Recognition of a Pannonibacter Hpt domain by a series of nanobody variants

The target was an Hpt domain-containing protein from Pannonibacter, and the sequence used may represent a single domain of it. The binder was a nanobody (VHH) of 116 residues, numbered here sequentially and not by an antibody scheme. All structures and binding outcomes were computed, not measured.

Target sequence: MALAADEEAAFDRDRYGPTPPVRRAQLAEATFGNRDLEQEVLRLFLTQSQTLVCRLGDVEAAPERADLVHTLKGSARAIGADRLAGVCETVEAELRAGEAPAMLTLVSLVEEAQDYIRRVLLA

Starting nanobody: EVQLVESGGGLVQPGRSLTLSCAASGFTGIPLVMGWYRQAPGKQRELVAAIHKENTNYADSVKGRFTISRDNAKNSIYLQMNSLRPEDTALYYCAARQSVFAPIYWGQGTQVTVSS

This is the structural model for those sequences.
């Protein structure tokens, strides 16, 4: 059962402060306010992000890793995960420049977004 | 090129009905989501109704009076507006999004005026 809008805002402030891992207003705009589509998009993100993170662990070459991060960046933007998208942009640039990527930070933000989404979907 | 063309607007008396139509062309397949927005003078554009697959949603102000439907063969959506009120007076826009990453495409709008 999904939380009501007022309860969603209170839940987010209590757990994540003013900047939750997923900006619900952006998700609503992207889906024309369709709650079923919102849930479908969130479930797709869980699957895609897990696949991409697993692939990042298997692939060694920086250009291929950068492509995976680029895809994750797009998925993050689609659901309003702005902090994750920002870190993805930084990591993508680091990989393409041959610099040491902030991969642990990226994975941590993916896990944070996934945990948030699981709680939203259970409610 | 993507186009959304609305039709069916007009002047009607309160309590009457209208059906709006929106024909979509230039999309690659069925858009992810389509819907109707409206904008009254001096107000912000607001969602009226949307459809994704078989799932529909409505603004609270129109629930029970308006029905959105889709004809995939004609790549068109419709808005059946019953029990029209003066407050429903607005420019009605068809909107569509091909995929989550795509921009929202807008039609030019069709005017609905509900007045005695």

The site on the target consisted of a short loop, F32, G33 and N34, and the helical surface beside it. That surface carried the acidic side chains D36 and E40 and a nonpolar stretch that included L37, V41, L44 and A78. In the starting model, binder residues from the framework, CDR1, CDR2 and CDR3 gathered around target F32. CDR2 also made polar contacts with the loop and with target E40, while CDR3 lay against the helices. Each mutant was made from, and compared with, the best design so far, called the baseline.

The first mutant combined H52I and F101W. In the starting nanobody, H52 of CDR2 rested on target L37 and hydrogen-bonded to E40, while F101 of CDR3 lay against target G74, S75 and A78. The variant seemed, in the prediction, to bind far less strongly than the baseline. It could not be placed reliably on the target. Isoleucine cannot supply histidine's hydrogen bond, and tryptophan may have been too bulky, but the two effects could not be separated.

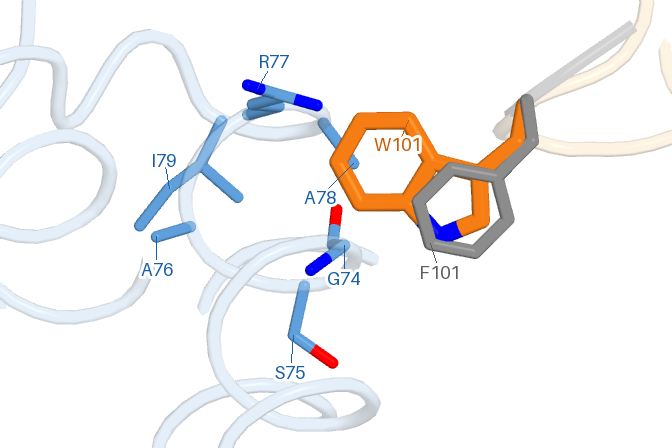
F101W is overlaid on the baseline pose near target G74 to I79, with the old side chain in gray, the new one in orange and target residues in blue. In every panel, a dashed line is a polar contact in that particular model; the text follows the consensus of the predictions, so the two can differ.

T56S and N57H altered neighbors in CDR2. Binder T56 only grazed target N34, whereas N57 hydrogen-bonded to N34 and to the backbone of target F32 and G33. The binder with both mutations was predicted to underperform the baseline by a wide margin. No dependable complex emerged, possibly because a histidine ring could not reproduce the geometry with which the asparagine amide met the loop.

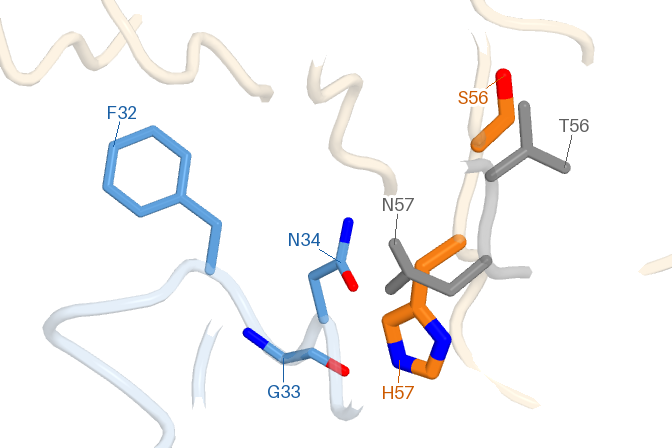
N57H and T56S are shown with target F32, G33 and N34.

M34W enlarged a CDR1 residue that had only marginal contact with target F32. When binding was assessed computationally, the variant did about as well as the baseline. Tryptophan remained just as peripheral, which probably explained the indifference, and the mutation was not kept.

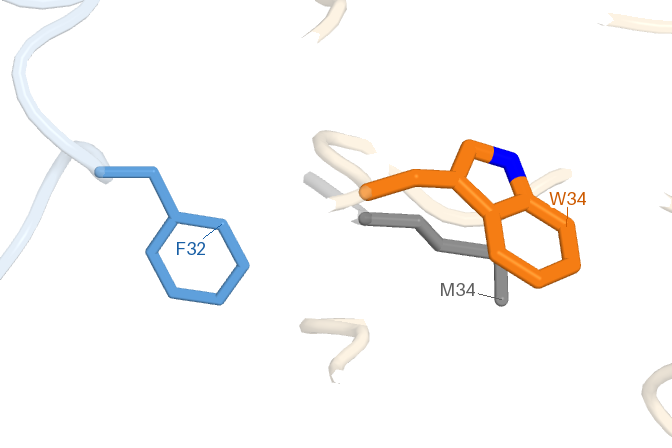
M34W is shown beside target F32.

V33F was paired with V100I. Binder V33, in CDR1, touched target F32 and L37, and V100, in CDR3, touched target V41 and A78. Together the mutations greatly weakened predicted binding. The model found no convincing arrangement of the partners. Both changes added bulk where valine was already in contact, so crowding was a plausible cause.

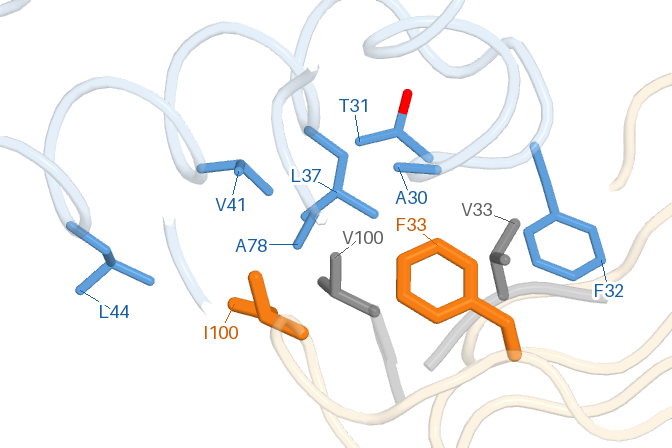
V33F and V100I are shown with target residues including F32, L37, V41 and A78.

V100P changed only the CDR3 valine that lay on target V41 and A78. Against the baseline, predicted binding was stronger, and this mutant became the new baseline. Proline settled on target L44, and the adjacent binder F101 now reached L44 and F45. Framework Y37 gained a hydrogen bond to the backbone of target E29, although binder N55 lost its backbone hydrogen bond to target N34 and its packing on D36. Proline restricts the backbone, and it may have held CDR3 in a shape that presented F101 better to the nonpolar surface.

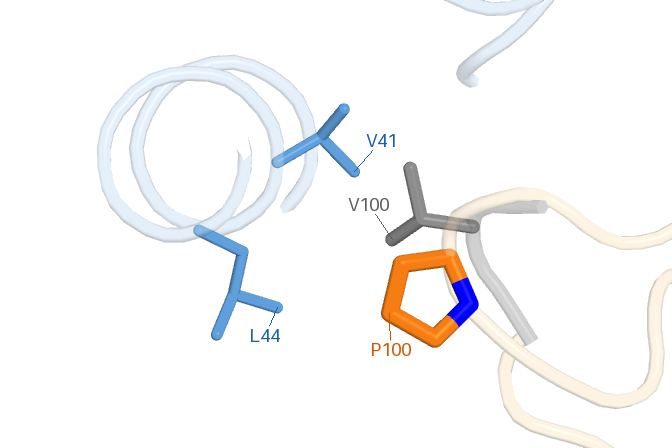
V100P is shown with target V41 and L44, the earlier binder overlaid on the new pose.

L32K and G35L were then made in CDR1, where L32 rested on target L37 and G35 scarcely met target F32. This variant appeared in the calculation to bind much less strongly than the baseline. Its position on the target was unresolved. A leucine may not have fitted in the space left by glycine, though the added positive charge could also have contributed.

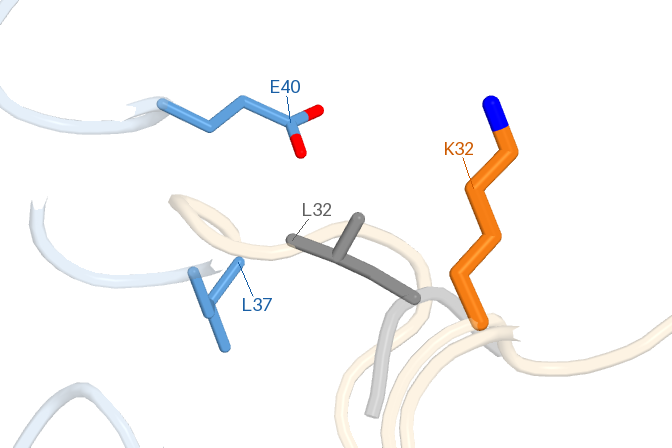
L32K is overlaid on the baseline pose near target L37 and E40.

L32E and N55S replaced the same leucine, which lay on target L37, and a CDR2 asparagine that hydrogen-bonded to target D36. The binder with this pair was predicted to outbind the baseline, and both mutations were carried forward. S55 hydrogen-bonded to target N34 and D36, packed against D36 and restored the backbone hydrogen bond to N34. Binder H52 gained packing on target E40, and binder R97 on target F32. Binder P100 traded target L44 for L37, while the links from binder Y37 to target E29 and from binder F101 to target F45 were lost. The compact serine may have suited this polar edge well enough to offset placing binder E32 near the like charge of target E40, but neither mutation was tested alone.

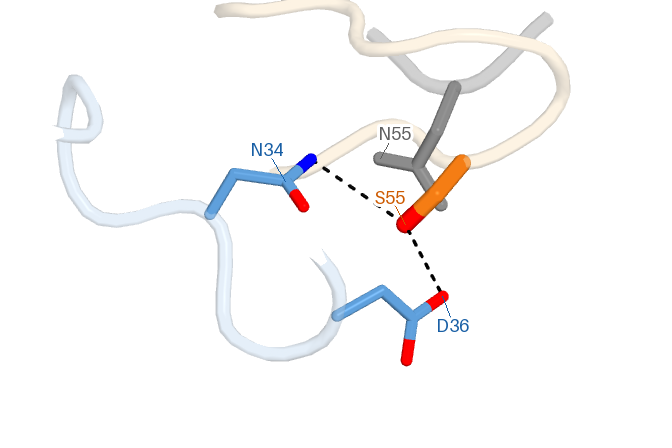
N55S is shown with target N34 and D36.

S55G removed the serine side chain beside target N34 and D36, and the accompanying A95F enlarged a CDR3 residue that touched target F32. Assessed for binding, the variant was computed to be far weaker than the baseline. It gave no trustworthy bound structure. Glycine lacks the hydroxyl, and a phenyl ring at position 95 may have claimed the space that target F32 needed.

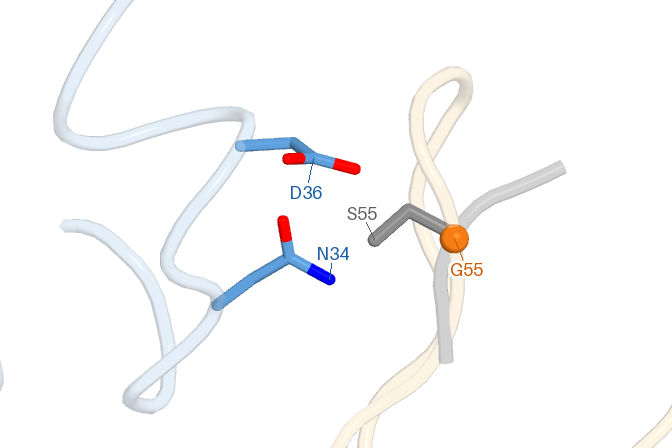
S55G is overlaid on the baseline pose near target N34 and D36.

R97K and A102G both fell in CDR3. R97 hydrogen-bonded to the backbone of target A30 and lay against A30 and F32, while A102 had no persistent contact. The pair improved predicted binding and entered the baseline. K97 kept the hydrogen bond and the contact with target F32, and G102 still made no steady contact. Elsewhere, binder E32 gained packing on target L37, binder F101 regained target F45, and binder P100 returned to target L44 at the expense of L37 and V41. The mutated residues' own contacts did not explain the gain, which may have come from a subtle reseating of CDR3.

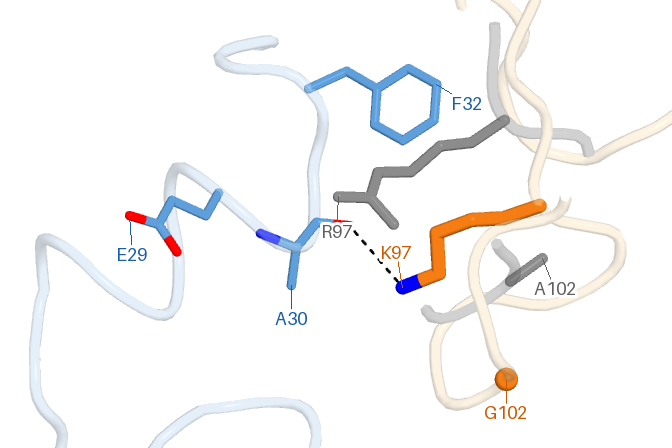
R97K and A102G are shown with target E29, A30 and F32.

F101H altered the CDR3 ring that by now touched target V41, L44, F45, Q48, S75, A78 and I79. Relative to the baseline, modelled binding was far weaker. Histidine hydrogen-bonded to target Q48 and the backbone of V41 but no longer reached S75 or I79, and binder S55 lost its backbone hydrogen bond to target N34. The new hydrogen bonds apparently did not repay the cost of burying a polar ring in a largely nonpolar patch.

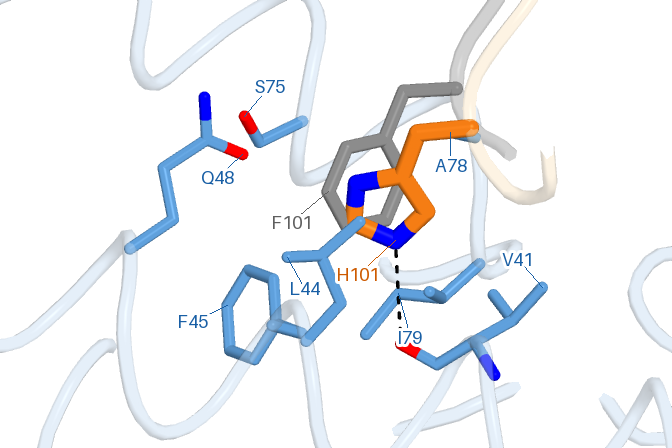
F101H is shown among target V41, L44, F45, Q48, S75, A78 and I79.

H52K was combined with K97F. Binder H52 lay against target D36, L37 and E40 and hydrogen-bonded to E40, while K97 engaged target F32 and the backbone of A30. The prediction suggested that this variant bound far less strongly than the baseline. No well-defined complex was obtained. Phenylalanine has no side-chain donor for a backbone carbonyl, and lysine lacks histidine's flat ring, so either change could have mattered.

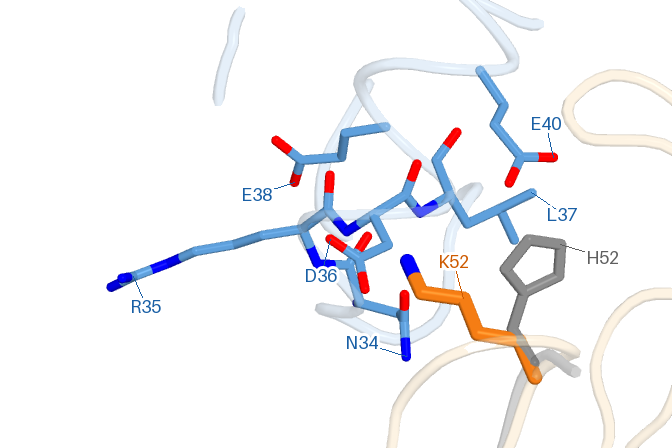
H52K is overlaid on the baseline pose near target residues including N34, D36, L37 and E40.

H52Y exchanged that histidine, the partner of target E40, for a larger aromatic residue. The resulting binder was expected to underperform the baseline. Tyrosine still lay on target D36 and L37 but lost E40, and the salt bridge from binder K53 to E40 disappeared too. Binder E32 also lost its proximity to target L37 and E40. A ring alone was apparently insufficient without the polar link to that glutamate.

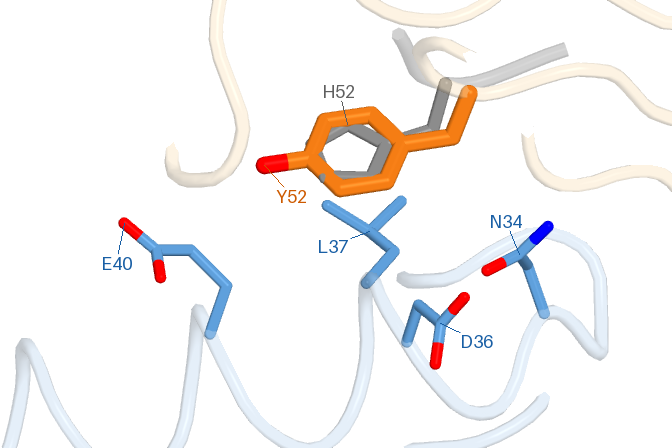
H52Y is shown with target N34, D36, L37 and E40.

H52L and S55N changed the CDR2 residues that hydrogen-bonded, respectively, to target E40 and to target N34 and D36. In the computed assessment of binding, the variant fell far below the baseline. Its binding geometry remained uncertain. Asparagine at position 55 had allowed a defined complex in earlier designs, which cast suspicion on the nonpolar leucine without isolating it.

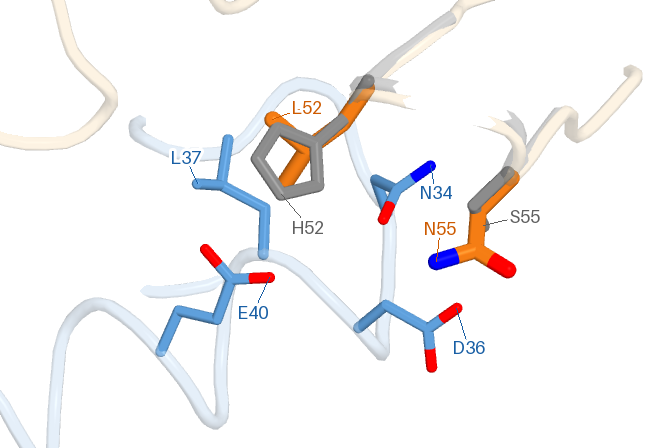
H52L and S55N are overlaid on the baseline pose near target N34, D36, L37 and E40.

F101L put an aliphatic side chain in place of the ring that spanned the target helices from V41 and F45 across to A78 and I79. The mutation weakened predicted binding. Leucine retained only target L44. Binder Y37 regained its hydrogen bond to target E29, but binder H52 lost packing on target E40 and binder S55 its backbone bond to target N34. Taken with the more damaging F101H, this suggested that the patch rewarded both nonpolar character and a broad surface.

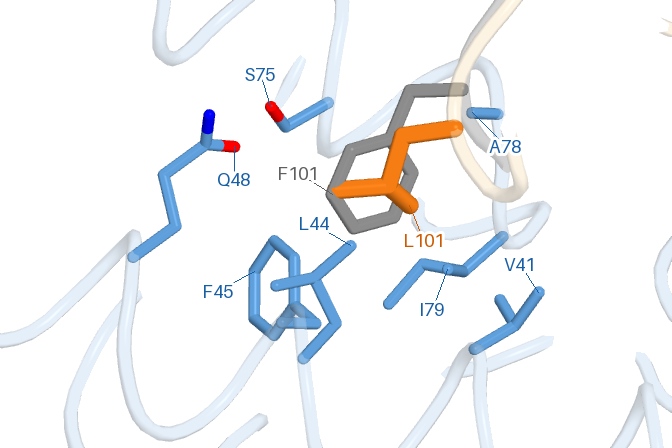
F101L is shown among target V41, L44, F45, Q48, S75, A78 and I79.

I104L moved the branch point of a CDR3 side chain that rested on target F32. Compared with the baseline, predicted binding was weaker. Leucine still touched F32, and binder P100 even gained target V41, so the contacts offered no explanation.

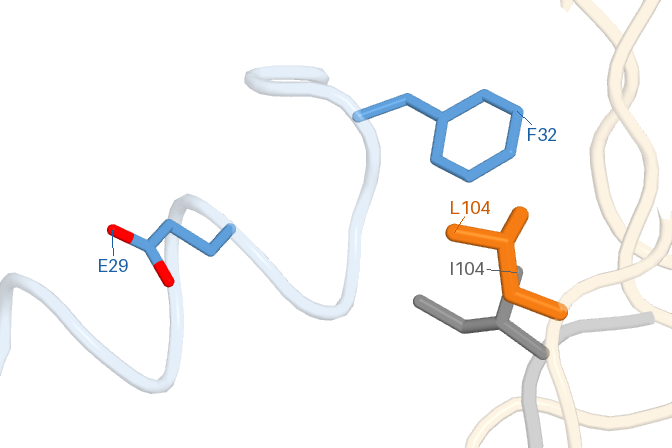
I104L is shown with target E29 and F32.

H52K was also made alone, replacing the histidine that lay on target D36, L37 and E40. This variant seemed, as modelled, to bind far less strongly than the baseline. Lysine packed against target N34, D36 and L37 and formed a salt bridge with E40, but binder K53 lost its own bridge to that residue. Binder S55 lost its backbone bond to target N34, and binder F101 lost target I79. The adjacent lysines probably competed for a carboxylate that histidine and lysine had been able to share.

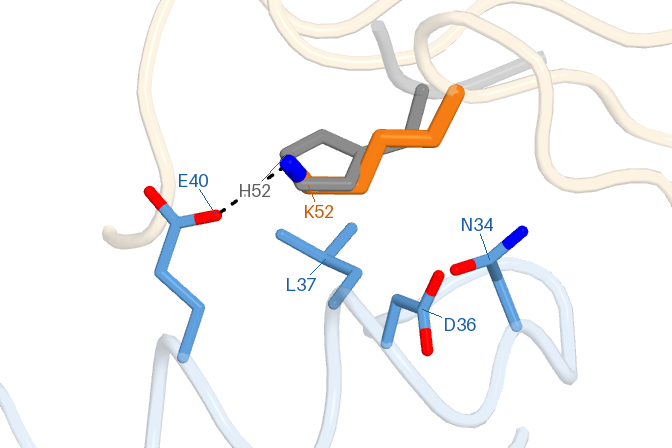
H52K is shown with target N34, D36, L37 and E40.

E32G was paired with A50Y. Binder E32 lay on target L37, close to the charge of E40, and A50 of CDR2 touched target F32. The binder with these mutations was predicted to fall far short of the baseline. It could not be positioned with any certainty. Tyrosine may have obstructed target F32, although glycine would also have given up the packing on target L37.

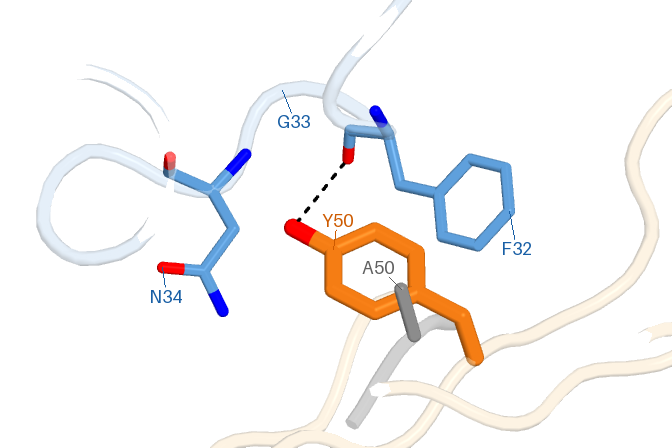
A50Y is shown with target F32, G33 and N34.

The best design of the series therefore carried L32E, N55S, R97K, V100P and A102G. It was predicted to bind far more strongly than the starting nanobody, with moderate confidence in the modelled interface.

Final nanobody: EVQLVESGGGLVQPGRSLTLSCAASGFTGIPEVMGWYRQAPGKQRELVAAIHKESTNYADSVKGRFTISRDNAKNSIYLQMNSLRPEDTALYYCAAKQSPFGPIYWGQGTQVTVSS

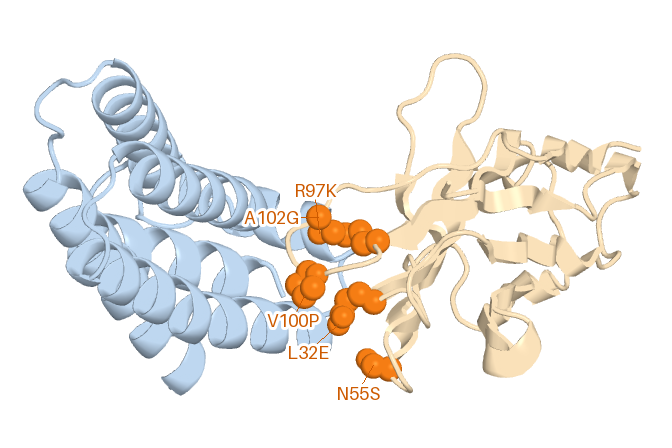
The whole final complex is shown with the target in pale blue, the binder in pale orange and the side chains that differ from the start as orange spheres.

The predictions favored a binder that enclosed target F32 while leaving it room, using V33, Y37, L47, A50, A95, K97 and I104. Every mutant with a new aromatic residue at binder position 33, 50, 95 or 97 fared much worse, although each carried a second mutation, and isoleucine was preferred to leucine at 104. On the nonpolar helical surface, the predictions favored phenylalanine at binder position 101, preceded by proline, over a polar ring or a smaller aliphatic side chain.

Along the polar edge formed by target N34, D36 and E40, they favored compact hydrogen-bonding residues in CDR2, namely H52, S55 and N57, with K53 supplying the salt bridge. The evidence was firmest for H52, since S55 and N57, like E32, K97 and G102, were examined only in paired mutations. The changes to avoid, on these predictions, were added bulk around target F32, polarity in the patch beneath binder F101, and replacements at binder position 52 that disturbed the shared hold on target E40.